Student: The target is the DUF2441 domain-containing protein from Allisonella histaminiformans.

Target sequence: MNLVKDKIFYHLDTKNFFEPGKSYSIGEKHNPFFAFYERFVPGVMTISNKPNDLMHEMMKYIRERIYEDERLKINPALPSRLKCLWVLPEEHLAERLQYWTGQLNSRKLVKLSCSGNVHRADQRFLLTQPFNFPMQRYMSHKYWSGEMMDEINQTANEEILFTGEIKVLEIMPINL

Starting minibinder: DMKKELKFLFKNSGEDMQSIFKKMLEFYDELEEYNKENNEDDGEISPEFLKIVAKYYKKILKFLDKELEKDKKQ

All structures and binding effects here are computed, not measured.

Would Leu6 to Gln, in the binder's first helix, be considered affinity-maturing?

Tutor: No, it erodes predicted affinity. Leucine rests against target Met55, whereas glutamine only grazes Met55 and Met59. A polar amide probably suits these greasy side chains poorly.

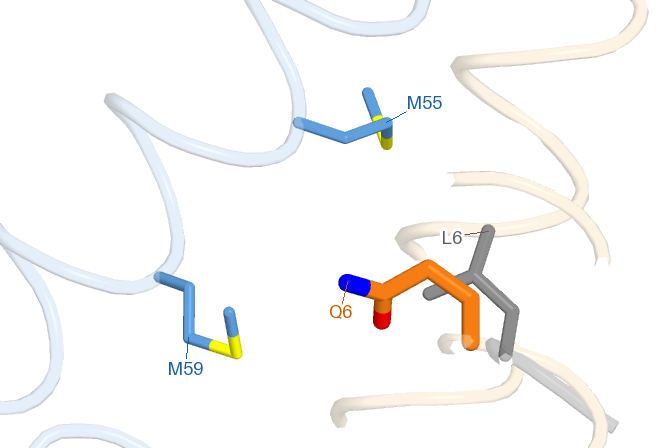
Leu6 to Gln beside target Met55 and Met59, with the old side chain gray, the new orange and the target blue. Only one of the repeated predictions is pictured each time, with dashes for its possible hydrogen bonds; the description keeps to bonds found in a majority of the models.

Student: Is the effect of Gly14 to Asp, Met17 to Phe and Phe21 to Tyr positive, negative or null?

Tutor: Positive, by prediction, and this becomes the parent sequence. In the loop, Asp14 forms a backbone-to-backbone hydrogen bond with target Phe131. In helix two, Phe17 keeps methionine's contacts with target Phe131, Asn132 and Phe133 and adds Pro130, whose backbone hydrogen-bonds to the new Tyr21. Two hydrogen bonds disappear elsewhere, and no single mutation can take the credit.

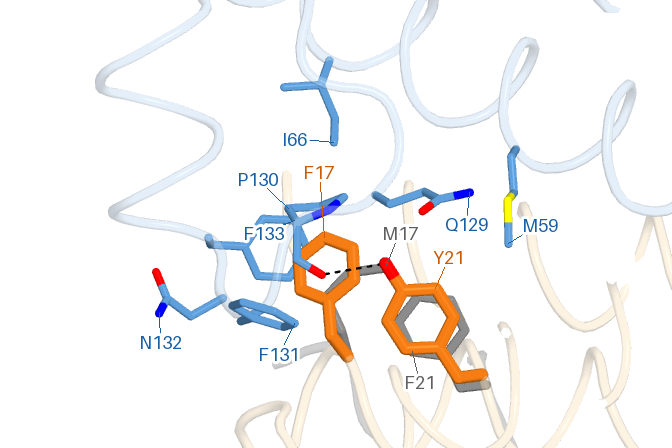
Met17 to Phe and Phe21 to Tyr beside target residues 129 to 133.

Student: Do Glu5 to Thr, Gly43 to His and Asp71 to Tyr push affinity up or down?

Tutor: Neither direction, the prediction suggests. Thr5 loses the hydrogen bond to target Gln129, and His43 finds no steady partner. Tyr71 trades a salt bridge with target Arg137 for contact with Phe133. Losses and gains may cancel.

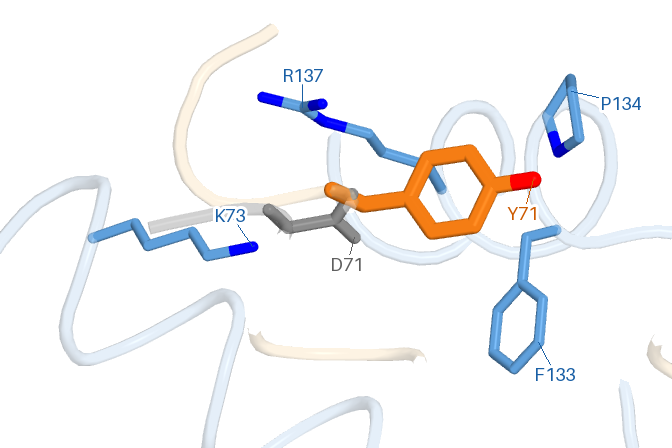
Asp71 to Tyr near target Phe133 and Arg137.

Student: Would Phe17 to Tyr, Gln18 to Lys and Met24 to Arg mature affinity?

Tutor: No, predicted affinity falls sharply, and no reliable binding arrangement emerges. Gln18 has no steady contact in the parent, but Phe17 lies against the target's Pro130 loop and Met24 against its Met55, Met58 and Met59. Putting a charge among methionines is a plausible culprit, though not an isolated one.

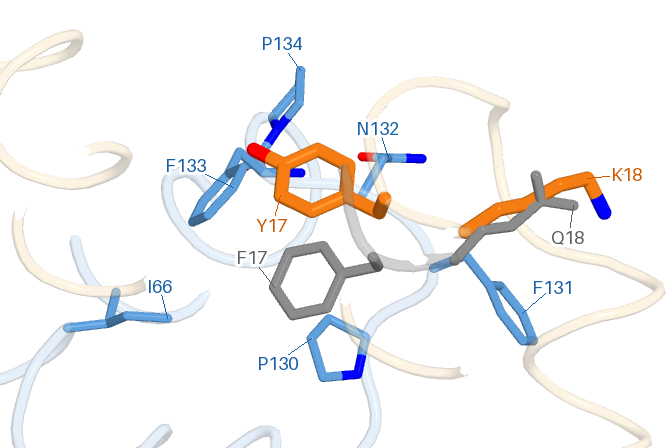
Phe17 to Tyr and Gln18 to Lys, overlaid on the parent's pose near target residues 130 to 134.

Student: Is Glu32 to Asp positive, negative or null?

Tutor: Null, as modelled. Either acid only brushes target Pro51. Binder Tyr28 loses its hydrogen bond to target Asn52, at no evident cost.

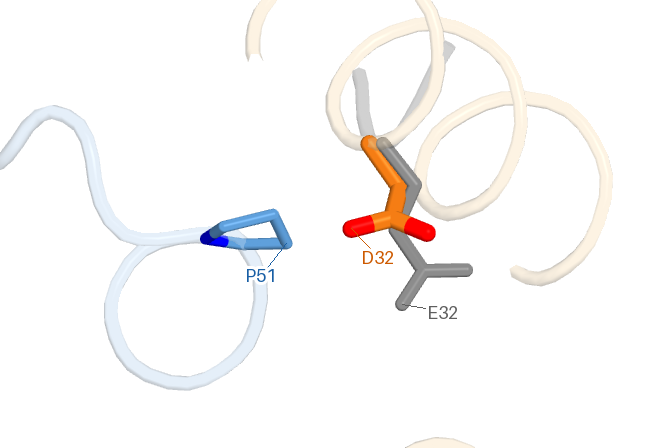
Glu32 to Asp near target Pro51.

Student: Which way do Ser13 to Trp, Leu31 to Met and Tyr57 to Phe push affinity?

Tutor: Down, in the prediction. Trp13 moves from target Phe131 to Pro134, while Met31 retains target Pro51 and Leu54. Phe57, in helix three, keeps target Phe40 and Met58 but loses Met45 and Tyr61. Helix one also sheds contacts with target Gln129 and Phe131, so the cost may be shared.

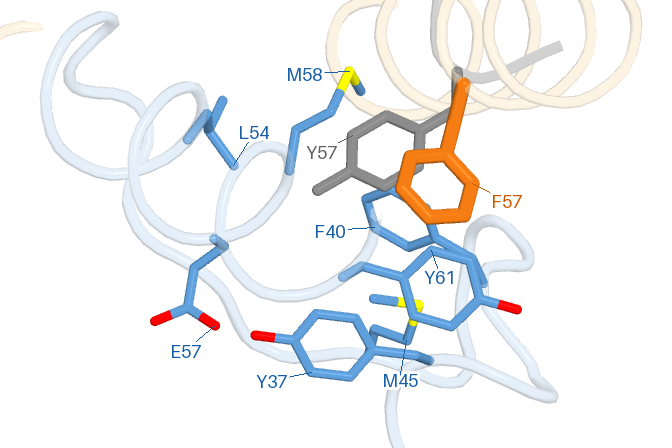
Tyr57 to Phe among target Phe40, Met45, Met58 and Tyr61.

Student: Would Tyr21 to Asn count as affinity-maturing?

Tutor: No, it erodes computed affinity. Asparagine still hydrogen-bonds to the backbone of target Pro130, but binder Met2 and Leu6 lose target Met59, and binder Asn12 loses target Phe131. The ring's bulk may support the surrounding packing, which the hydrogen bond alone cannot do.

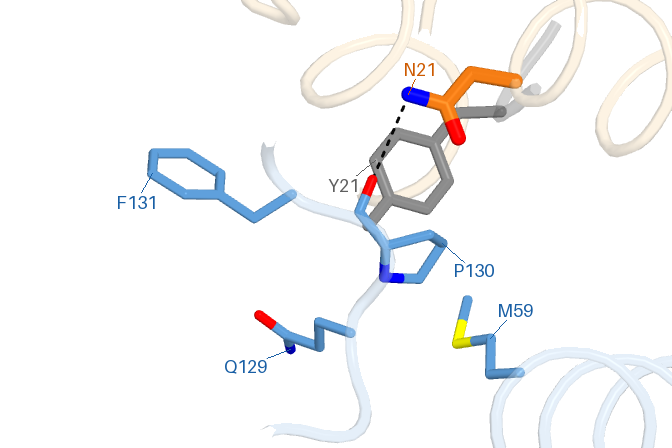
Tyr21 to Asn near target Met59 and Pro130.

Student: What is the effect of Asn12 to Tyr, Leu31 to Tyr and Asp65 to Tyr?

Tutor: Strongly negative, by prediction. Tyr12 keeps target Phe131. Tyr31 gains a hydrogen bond to the backbone of target Asn49 but loses Leu54. Tyr65 exchanges a salt bridge with target Arg65 for a hydrogen bond to Tyr61. The new bonds apparently cannot repay the lost packing and charge pairing.

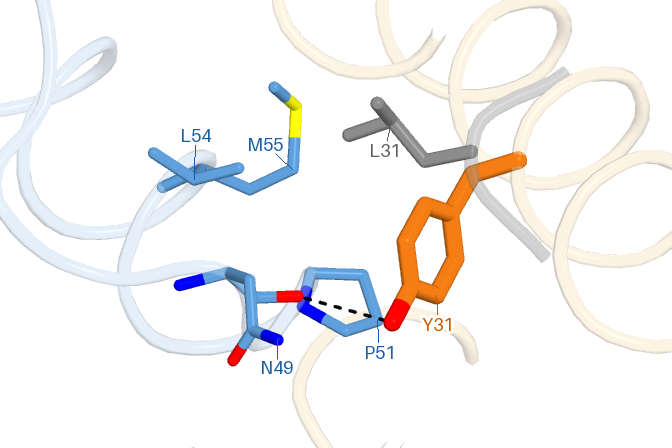
Leu31 to Tyr beside target Asn49, Pro51 and Leu54.

Student: Do Glu32 to Ser, Ile45 to Gly and Ala54 to Val move affinity up or down?

Tutor: Neither, it seems from the model. Positions 32 and 45 only skim the target before and after, so probably little is at stake. Val54 sits closer against target Phe40 than alanine does, without net benefit.

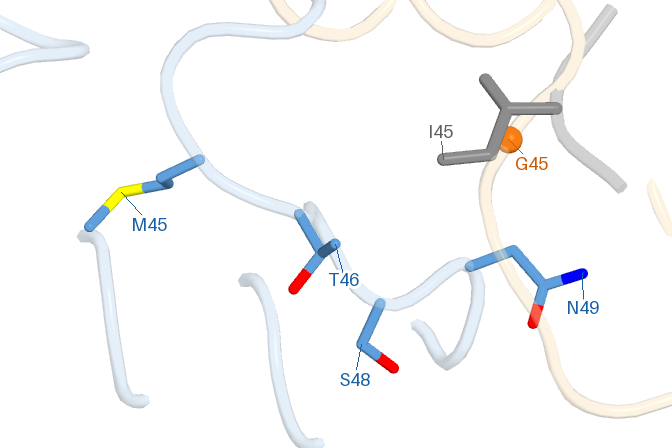
Ile45 to Gly near target Met45, Thr46, Ser48 and Asn49.

Student: Would Tyr28 to Ile, Phe49 to Arg and Ile60 to His mature affinity?

Tutor: No, predicted affinity drops steeply and the binder shifts position. Ile28 keeps target Pro51 and Met55 but loses Asn52. Arg49 abandons target Asn49 and Leu54. His60 scarcely reaches target Met58, where isoleucine engages both Met58 and Ile62. Replacing two hydrophobic contacts with polar groups probably contributes.

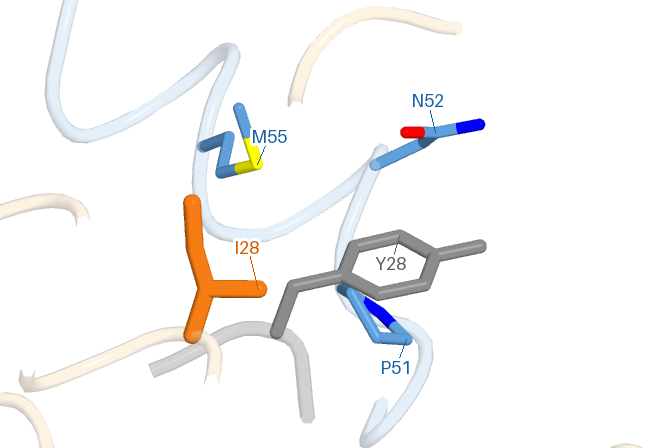
Tyr28 to Ile beside target Pro51, Asn52 and Met55.

Student: Is Tyr28 to Phe positive, negative or null?

Tutor: Null, in the prediction. The ring still covers target Pro51, Asn52 and Met55, without the hydrogen bond to Asn52. As with Glu32 to Asp, that bond looks dispensable.

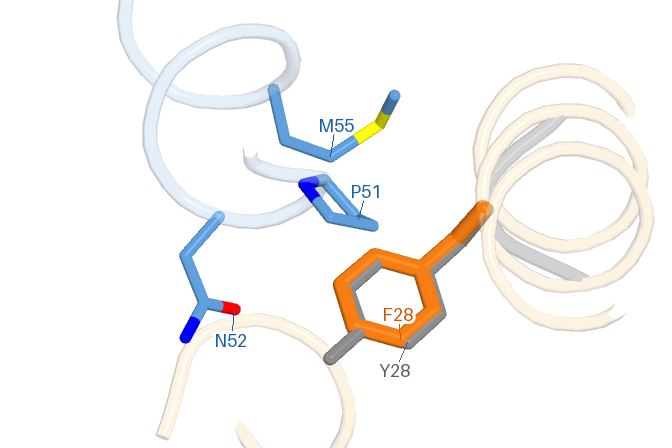
Tyr28 to Phe beside target Pro51, Asn52 and Met55.

Student: I'd welcome your opinion on which way Phe8 to Leu pushes affinity.

Tutor: Neither way, as computed. Leucine gives up the contact with target Phe131, while binder Phe27 picks up target Met58. Several other binder residues surround Phe131 in the parent, perhaps making this ring redundant.

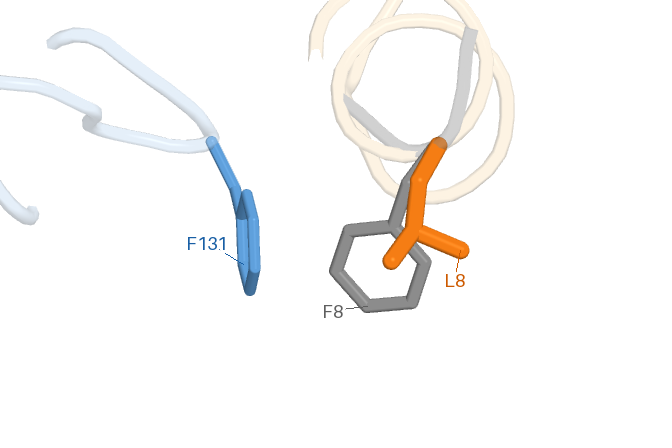
Phe8 to Leu near target Phe131.

Student: Would Ile20 to Val, Tyr21 to Asp and Tyr57 to Trp be affinity-maturing?

Tutor: No, they erode predicted affinity severely. Position 20 remains a marginal contact, and Trp57 keeps target Phe40, Met58 and Tyr61 but loses Met45. Asp21 loses the hydrogen bond to target Pro130 and brings charge to a largely nonpolar patch. That fits the asparagine result, though it is not tested alone.

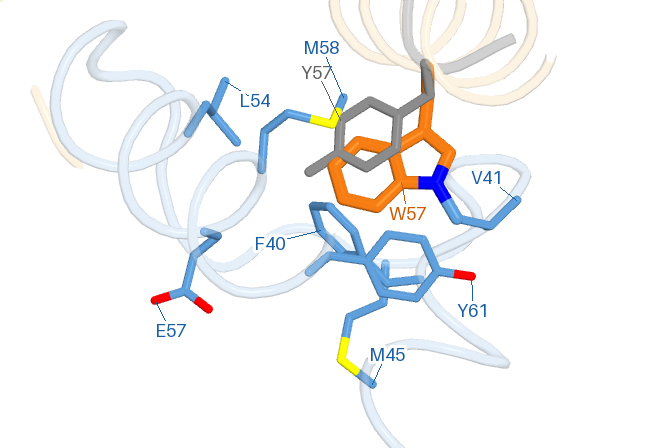
Tyr57 to Trp among target Phe40, Met45, Met58 and Tyr61.

Student: Are Met2 to Val, Leu31 to Gln and Glu44 to Arg together positive, negative or null?

Tutor: Strongly negative in the model, which cannot place the binder with confidence. In the parent, Met2 spans target Asn52, Met55, His56 and Met59, Leu31 contacts target Pro51 and Leu54, and Glu44 hardly reaches target Asn49. Shortening the first and making the second polar could weaken two anchors at once.

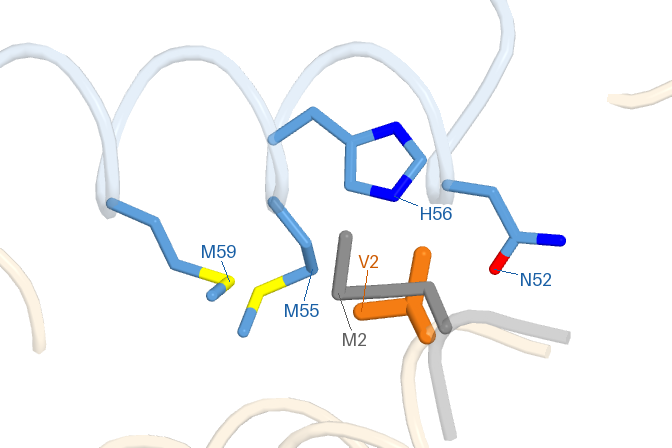
Met2 to Val near target Asn52, Met55, His56 and Met59.

Student: Does Leu61 to Ile push affinity up or down?

Tutor: Up, by prediction, giving a new parent sequence. This helix-three side chain switches from target Phe40 to Tyr61. Binder Phe27 gains contact with target Met58, and binder Tyr57 hydrogen-bonds to that methionine's backbone, although two contacts lapse elsewhere. Isoleucine's earlier branching may seat the helix better.

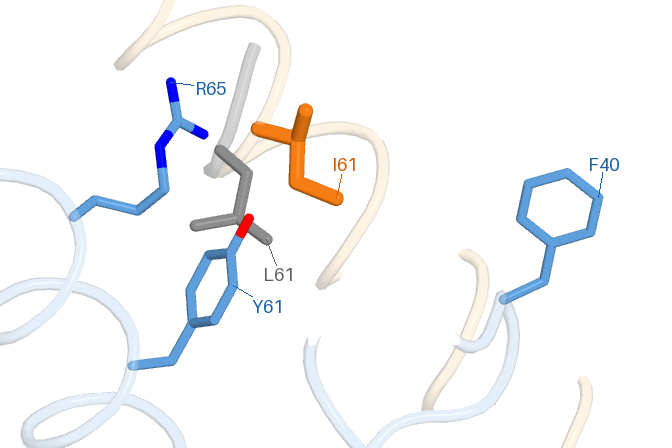
Leu61 to Ile near target Phe40, Tyr61 and Arg65.

Student: Would Leu9 to Ile mature affinity?

Tutor: No, it erodes predicted affinity. Both side chains touch target Gln129 and Phe131, so local contacts do not explain it. Farther away, binder Phe27 and Tyr57 lose their newly gained interactions with target Met58, and Tyr57 loses target Tyr61, hinting at a subtle repositioning.

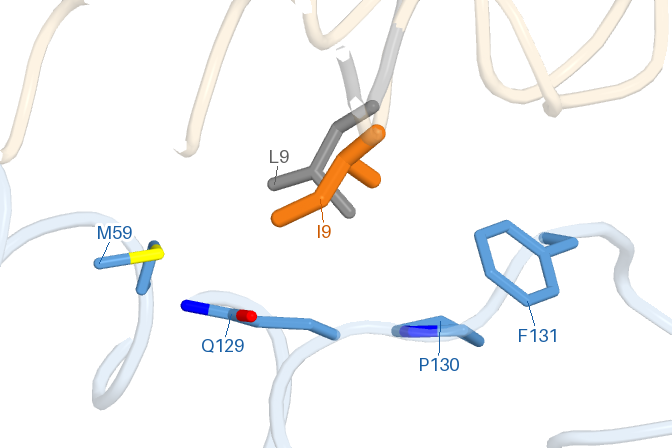
Leu9 to Ile beside target Gln129 and Phe131.

Student: Which design is best overall, and what does this target want?

Tutor: The best carries Gly14 to Asp, Met17 to Phe, Phe21 to Tyr and Leu61 to Ile. It is predicted to bind far better than the start, with a confidently modelled interface.

Final sequence: DMKKELKFLFKNSDEDFQSIYKKMLEFYDELEEYNKENNEDDGEISPEFLKIVAKYYKKIIKFLDKELEKDKKQ

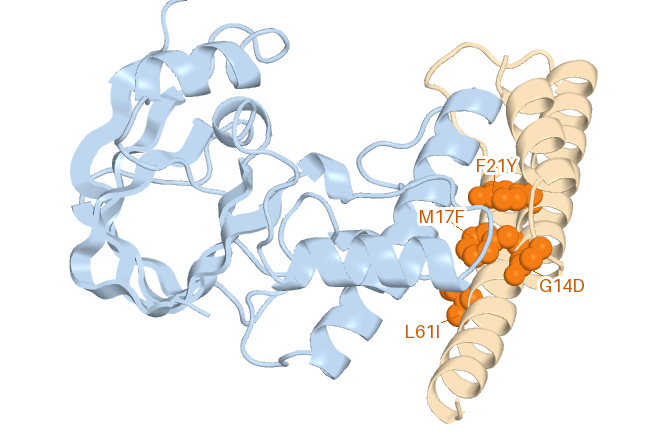
The final complex, target pale blue and binder pale orange, with mutated side chains as orange spheres.

The predictions favor hydrophobic coverage of the target helix running from Pro51 to Ile62. Binder Met2, Leu6, Met24, Phe27, Leu31, Phe49, Ile60 and Ile61 provide it, along with Tyr57 and a ring at 28, either tyrosine or phenylalanine. At the target's Gln129 to Phe133 stretch, they favor binder Leu9, aromatic Phe17 and Tyr21, and backbone hydrogen bonds from positions 14 and 21. Binder Asp65, paired with target Arg65, seems worth keeping, while binder positions 8, 32 and 45 look tolerant.

They disfavor polar or charged replacements in the hydrophobic patches, a small polar residue at 21, and isoleucine at 9. The evidence is clearest for binder positions 6, 9, 21 and 61, each mutated alone; most other preferences are inferred from contacts and combined mutations.